Nanobody design against the sheet face of ribosomal protein bS6

The binder covered one face of the beta sheet of small ribosomal subunit protein bS6 from Spirochaetaceae, along with adjoining loops. This surface mixed hydrophobic side chains with charged and polar ones. All structures and changes in binding were computed, and none was measured in a laboratory.

Target sequence: MRTYEAACVFKAEEEKYQASREEVLKVLKELGAESIKEHDMAVRTLAYQIEGELQAHYLVFEFKMDPASAHQIEDRVKYFDDLLRILVTRQDD

Starting nanobody: DVQLQASGGGSVQAGGSLRLSCVASQNNAFRDRAGWYRQVPGSQRERVALILFDMIDYAGSVEGRFTISRDNAKNSIYLQMNNLKPEDSAVYYCRAGLDDAYWGQGTQVTVSS

Predicted structure:
């Protein structure tokens, strides 16, 4: 088990944000994430558009997960239309 | 392996300034994510500044006093620390956004009253 962060950029519209946040959280749980924390960085104006969006909701999930499973996160969420960007990084305390 | 080397720490009086630097061995290490963290002995690391894609975020305790910046040509990030306080004393670490990135070596910042 290692410590990871999943930095997520969601569409800013509240209903889309909440639905896609729950979808990502479900994937994290299915992959065995433990001790999940959320760092909500709120809606921000984008310097450059992402898929036609001028604003986005930034959220970082922090969790513990087996490395093999953590490497699957990005593939498992890549078709979520309301998740604009994701970056999973190992934090290794 | 991405290697990160933090530097620029030292001792200053309260109210002083320091500029930290972090250089990465691999190109594009800071493209998607860059961060500065700090740790006092016996505590968990605290994130003080973050670049996430094009968004910049600061911990409330340092907002208005610290500025993160990125220079992609030098594979480097910086932390300008102004109006330093004794509670800013810590070992400061930098962080990149690659999958196999490692913590940089820390640099000690000591702020005396």

Numbering runs sequentially along each chain, without an antibody scheme. Mutations were always in the binder, and each variant was built from and compared with the parent, the best design up to that point.

The first variant combined Asp32 to Tyr in CDR1 with Phe53 to Leu in CDR2. Asp32 had grazed the target's Leu87, while Phe53 had rested against its Val9 and Arg85. The pair was expected to hurt binding badly. No reliable placement of the nanobody emerged. A smaller side chain at 53 may have left hydrophobic surface uncovered, but the tyrosine could also have contributed.

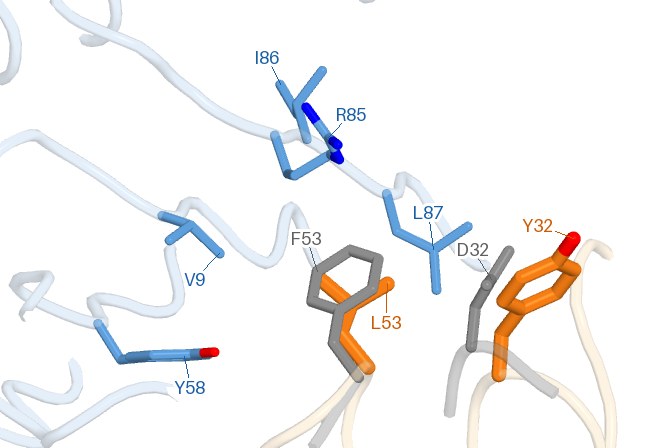
Phe53 to Leu and Asp32 to Tyr near target Val9, Arg85 and Leu87, with old side chains gray, new ones orange and target residues blue. Each close-up shows one of several predicted models, with close polar atoms joined by dashes; some don't hold up in repeat predictions, and the text doesn't count them.

Next came Asp57 to Gln in CDR2 and Tyr102 to Glu in CDR3. Asp57 had formed a salt bridge with the target's Arg44, and Tyr102 had no consistent contact. This variant was expected to be a weaker binder, and its position on the target was uncertain. Neutral glutamine cannot form a salt bridge, which offered a plausible but untested explanation.

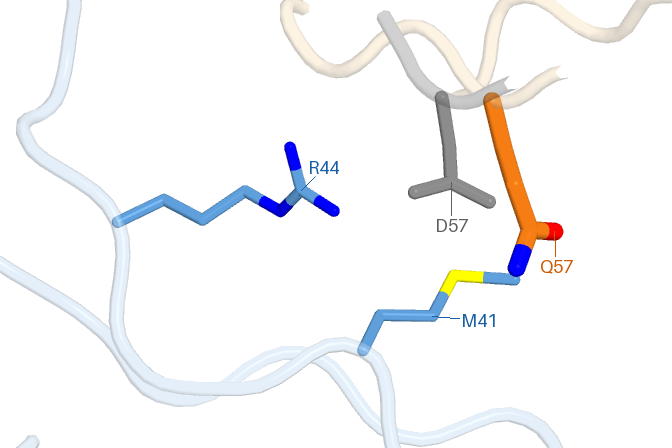
Asp57 to Gln beside target Met41 and Arg44.

Arg33 to His in CDR1 was paired with Asp99 to Phe in CDR3. Arg33 had made a salt bridge with the target's Glu5, lain against Leu87 and hydrogen-bonded to Thr89. Asp99 had only brushed the target's Val88 and Arg90. A much weaker binder was expected. With no dependable complex to inspect, the loss could not be traced to either mutation.

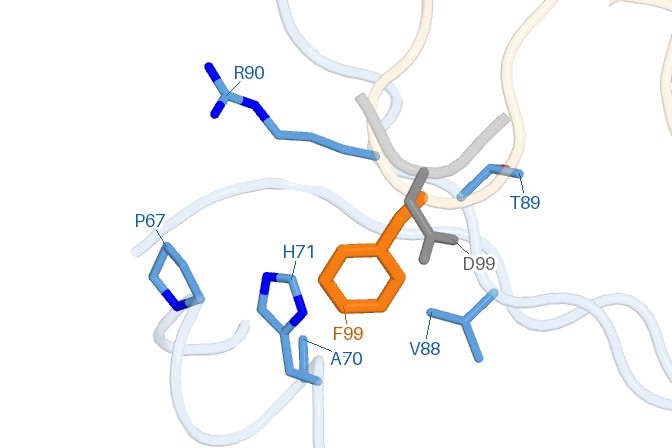
Asp99 to Phe near target His71, Val88 and Arg90.

Phe53 to Leu was then tried with Tyr102 to Arg, again replacing the ring beside the target's Val9 and Arg85 and a tyrosine without a steady partner. These mutations were expected to hurt, and the binding geometry was unresolved. Leu53 had now appeared in two weaker predictions, casting suspicion on it without isolating its effect.

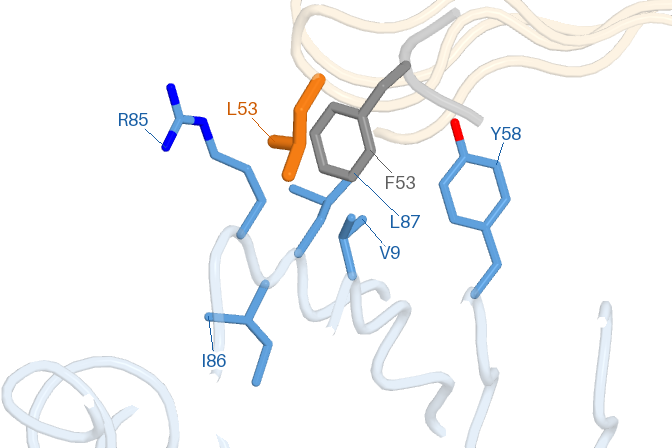
Phe53 to Leu among target Val9, Tyr58, Arg85 and Leu87.

Leu52 to Phe was a single mutation in CDR2, where the leucine had nestled against the target's Ala7 and Tyr58. It was expected to make a far weaker binder. The nanobody no longer settled into a trustworthy pose. Both residues are hydrophobic, so shape was the likely cause: a rigid ring may not have fitted the space occupied by leucine.

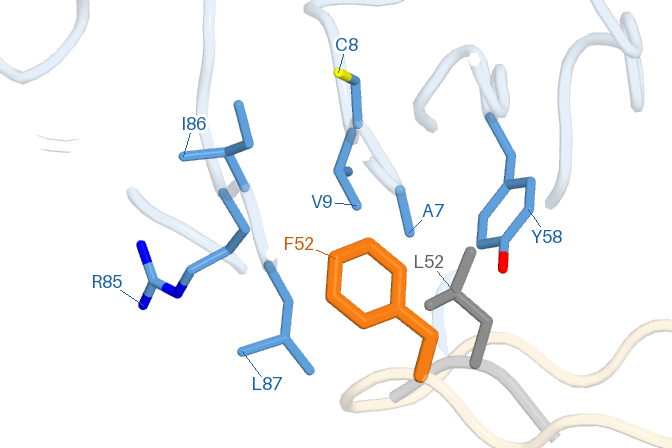
Leu52 to Phe near target Ala7, Val9 and Tyr58.

Asp99 to Tyr, also alone, replaced the residue that skimmed the target's Val88 and Arg90. Binding was expected to stay about the same, and the parent was retained. The tyrosine lay against the target's His71 and Val88, and its backbone hydrogen-bonded to that of Arg90. There was evidently room for a ring in the model, though the added contacts brought no clear benefit.

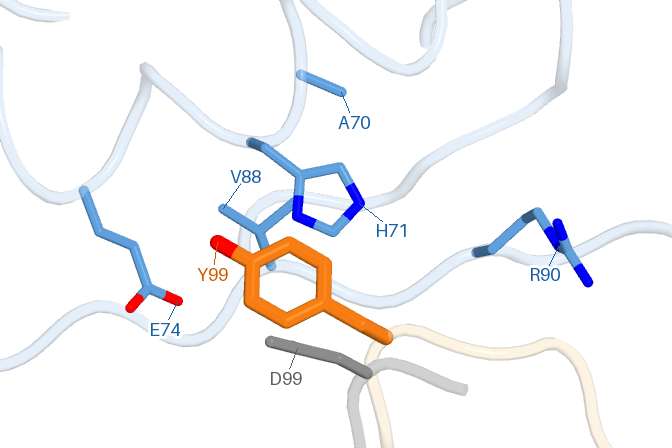
Asp99 to Tyr beside target His71, Val88 and Arg90.

Gly97 to Asp added a side chain in CDR3, where glycine had made only slight contact with the target's Leu87 and Thr89. The result was expected to be a stronger binder and became the parent. Asp97 pressed against Thr89 and hydrogen-bonded to it, despite lying near the like charge of the target's Glu5.

The surrounding contacts also shifted. The binder's Arg95 gained a salt bridge with Glu5 and a hydrogen bond to the target's Gln91, giving up its bond to the Arg90 backbone, which now paired with the backbone of the binder's Asp99. The binder's Arg33 lost its bond to Thr89, and its framework Arg47 lost a salt bridge with Glu5. The gain probably reflected a better seating of CDR3 as a whole.

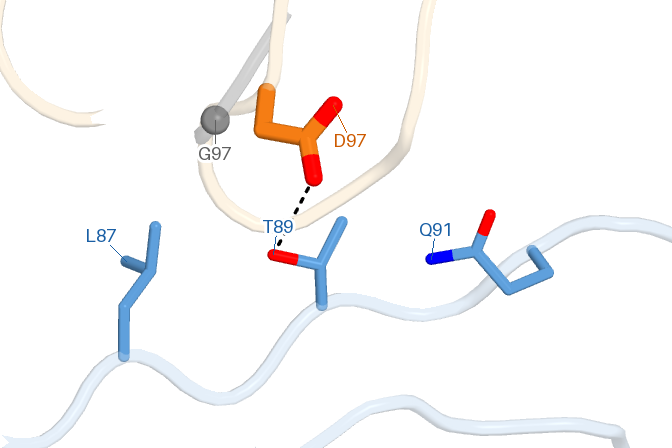
Gly97 to Asp near target Leu87, Thr89 and Gln91.

On this parent, Asp54 to Ser in CDR2 was combined with Asp97 to Arg. Asp54 had lightly touched the target's Ala47, Tyr48 and Tyr58, while Asp97 had bonded to Thr89. The combination was expected to hurt. Ser54 made hydrogen bonds to the backbone of Ala47 and Tyr48, but Arg97 kept only glancing contact with the target's Leu87 and Thr89. The binder's Arg95 salt bridge and Asp99 backbone bond both disappeared, suggesting that disruption in CDR3 outweighed any gain in CDR2.

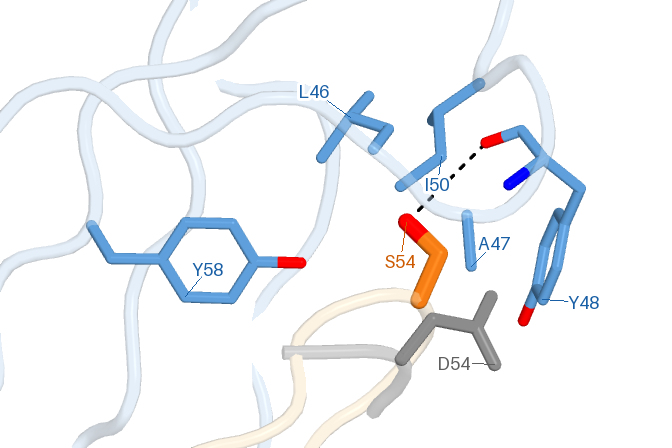
Asp54 to Ser beside target Ala47, Tyr48 and Tyr58.

Asp32 to Trp and Leu98 to Tyr put aromatic rings in CDR1 and CDR3. Both original residues had grazed the target's Leu87, and Leu98 had also brushed Val88 and Thr89. This variant was expected to be a much weaker binder and had no credible docked position. Crowding was possible, since light contact need not mean spare room.

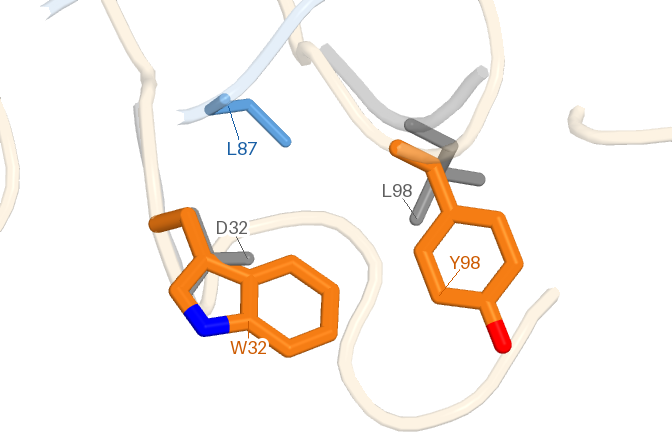
Leu98 to Tyr and Asp32 to Trp around target Leu87.

Phe53 to Ser was tested with Asp99 to Trp. In this parent, Phe53 covered the target's Val9, Arg85 and Leu87, and Asp99 made its backbone bond with Arg90. The mutations were expected to hurt severely, and the complex was poorly defined. Since position 99 had tolerated tyrosine, loss of the Phe53 ring was the likelier cause, although tryptophan is bulkier still.

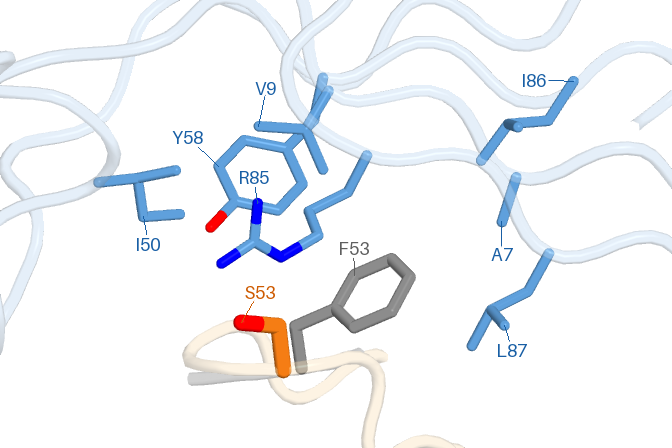
Phe53 to Ser near target Val9, Arg85 and Leu87.

Asp57 to Gln returned alongside Ala101 to Leu in CDR3. Asp57 had contacted the target's Met41 and paired with Arg44, while Ala101 had lain against Gln91 and shared a backbone hydrogen bond with Arg90. A far weaker binder was expected, with no well-supported pose. The missing charge, extra bulk beside the backbone pairing, or both could have been responsible.

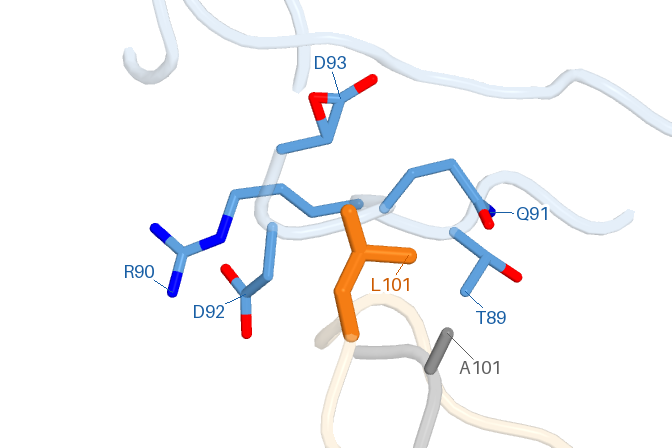
Ala101 to Leu, overlaid on the parent's pose, near target Thr89, Arg90 and Gln91.

Met55 to Asp changed a single CDR2 residue that had fitted against the target's Met41, Arg44 and Tyr58. It was expected to hurt greatly. The prediction gave no secure arrangement of the two chains. Although arginine was nearby, a short charged side chain probably could not replace methionine's flexible, nonpolar coverage of this patch.

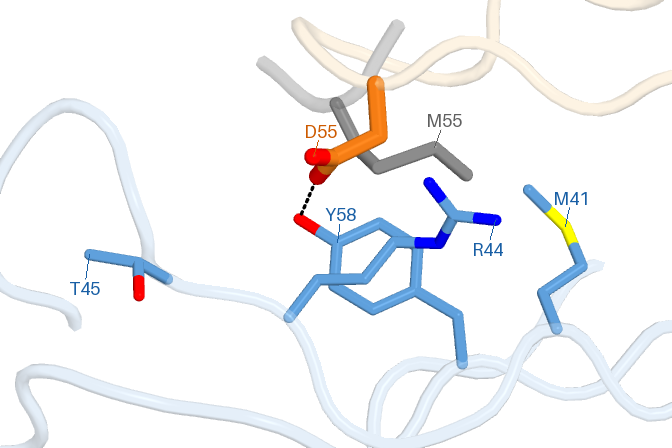
Met55 to Asp among target Met41, Arg44 and Tyr58.

Asp54 to Ser was next joined by Asp100 to Ser in CDR3. Asp54 had only skirted the target's Ala47, Tyr48 and Tyr58, whereas Asp100 had a salt bridge with its Arg90. Together they were expected to help, and both were carried forward.

Ser54 tucked against the target's Leu46, Tyr48 and Ile50, hydrogen-bonding to the backbone of Ala47 and Tyr48 and, through its own backbone, to Tyr58. The binder's Leu52 and Met55 also gained backbone bonds to Tyr58, while Ser100 made little contact. A small neutral hydroxyl probably suited the target's loop better than a carboxylate, though neither mutation was tried alone.

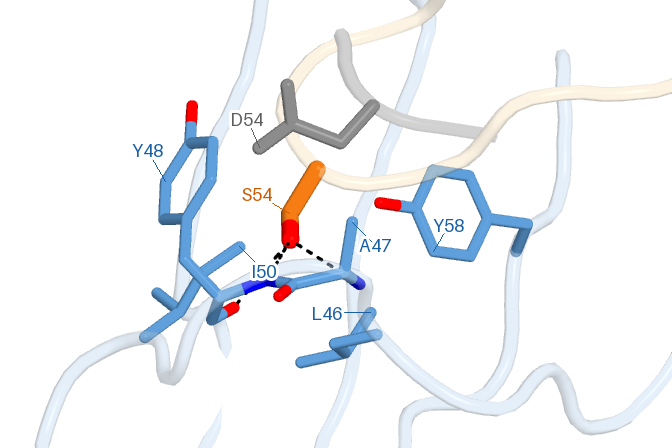
Asp54 to Ser beside target Leu46, Ala47, Tyr48, Ile50 and Tyr58.

Leu98 to Tyr was then paired with Ser100 to Gln. Leu98 had lightly met the target's Leu87, Val88 and Thr89, and Ser100 its Thr89 and Arg90. The variant was expected to be a weaker binder. Gln100 lay against Arg90 and hydrogen-bonded to it, but Tyr98 found no steady partner. Backbone bonds from the binder's Asp99 to Arg90 and from its Ser54 to the target's Tyr58 were lost, perhaps costing more than the new contact supplied.

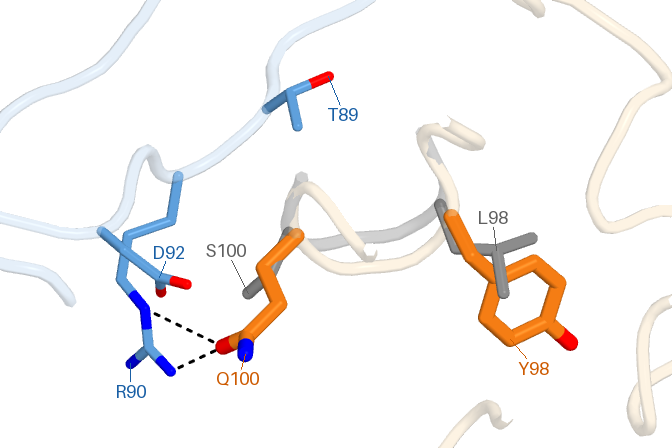
Ser100 to Gln and Leu98 to Tyr near target Thr89 and Arg90.

Arg33 to Ser and Leu98 to Thr replaced an arginine that paired with the target's Glu5 and a leucine that skimmed Leu87, Val88 and Thr89. A stronger binder was expected, and this became the parent. Ser33 only grazed Leu87, and the binder's Asp97 lost its hydrogen bond to Thr89, but Thr98 gained one to Thr89 through its backbone. Smaller side chains may have eased the fit against the strand, though the contacts did not fully explain the gain or divide the credit.

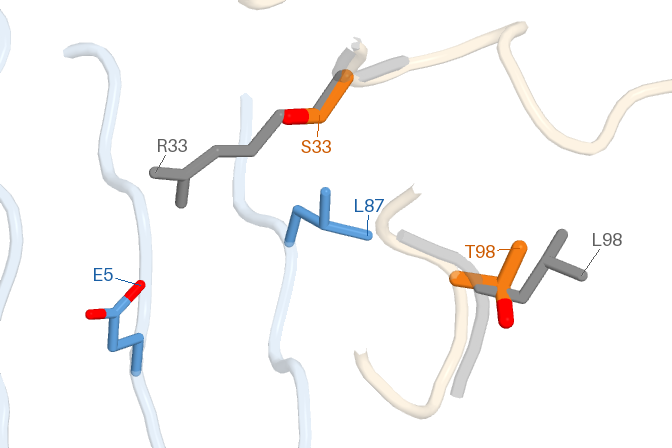
Leu98 to Thr and Arg33 to Ser near target Glu5 and Leu87.

Asp57 to Glu lengthened the side chain paired with the target's Arg44. It was expected neither to help nor to hurt appreciably, so the parent stood. Glu57 kept the salt bridge, although the binder's Arg95 lost its own with the target's Glu5. Set beside the glutamine variants, this suggested that charge mattered more than length at 57.

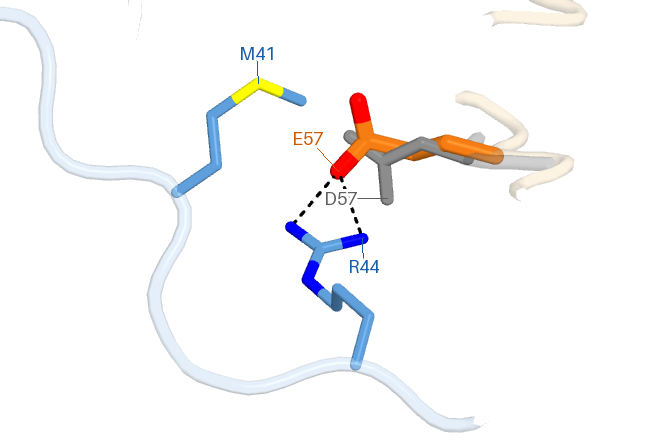
Asp57 to Glu beside target Met41 and Arg44.

Phe53 to Met was combined with Arg95 to Asn in CDR3. Phe53 had spanned the target's Val9, Arg85, Ile86 and Leu87, and Arg95 had engaged its Glu5 and Gln91. The variant was expected to be a much weaker binder and could not be placed reliably. Methionine lacks the flat ring and asparagine lacks arginine's reach and charge, so either might have contributed.

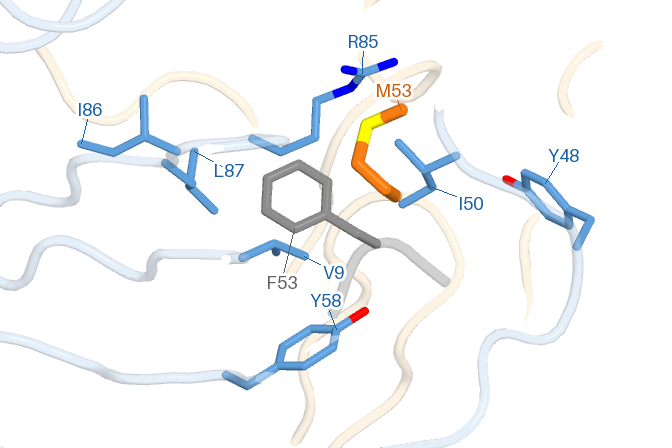
Phe53 to Met near target Val9, Arg85, Ile86 and Leu87.

The best design overall carried Arg33 to Ser, Asp54 to Ser, Gly97 to Asp, Leu98 to Thr and Asp100 to Ser. It was expected to be a much stronger binder than the starting nanobody, and its interface was predicted with confidence.

Final nanobody: DVQLQASGGGSVQAGGSLRLSCVASQNNAFRDSAGWYRQVPGSQRERVALILFSMIDYAGSVEGRFTISRDNAKNSIYLQMNNLKPEDSAVYYCRADTDSAYWGQGTQVTVSS

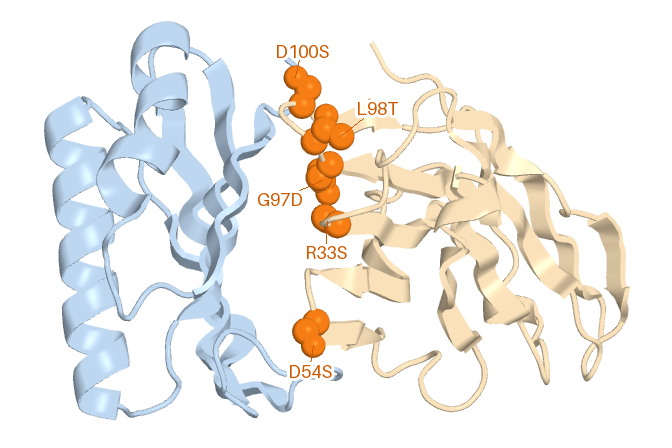
The final complex, with the target pale blue, the binder pale orange and side chains that differ from the start shown as orange spheres.

The predictions favored a closely fitted hydrophobic CDR2, with Leu52 against the target's Ala7 and Tyr58, Met55 against its Met41, Arg44 and Tyr58, and Phe53 across its Val9 and Arg85 to Leu87. A ring at 52 and aspartate at 55 were strongly disfavored on their own. Every replacement of Phe53 also fared poorly, though always with another mutation. Beside these, the models favored a small hydroxyl at 54 for the target's loop backbone and an acid at 57 for its Arg44.

In CDR3, the favored arrangement had Asp97 against the target's Thr89, backbone hydrogen bonds from binder positions 98, 99 and 101 to Thr89 and Arg90, and Arg95 reaching the target's Glu5 and Gln91. Small residues at 33, 98, 100 and 101 were compatible with this fit. Aromatic residues at 32 or 98, arginine at 97 and leucine at 101 appeared only in weaker combinations and merited caution. Salt bridges from binder positions 33 and 100 were dispensable in the favored designs, where close packing and backbone hydrogen bonds appeared to matter more than pairing every charge on the target.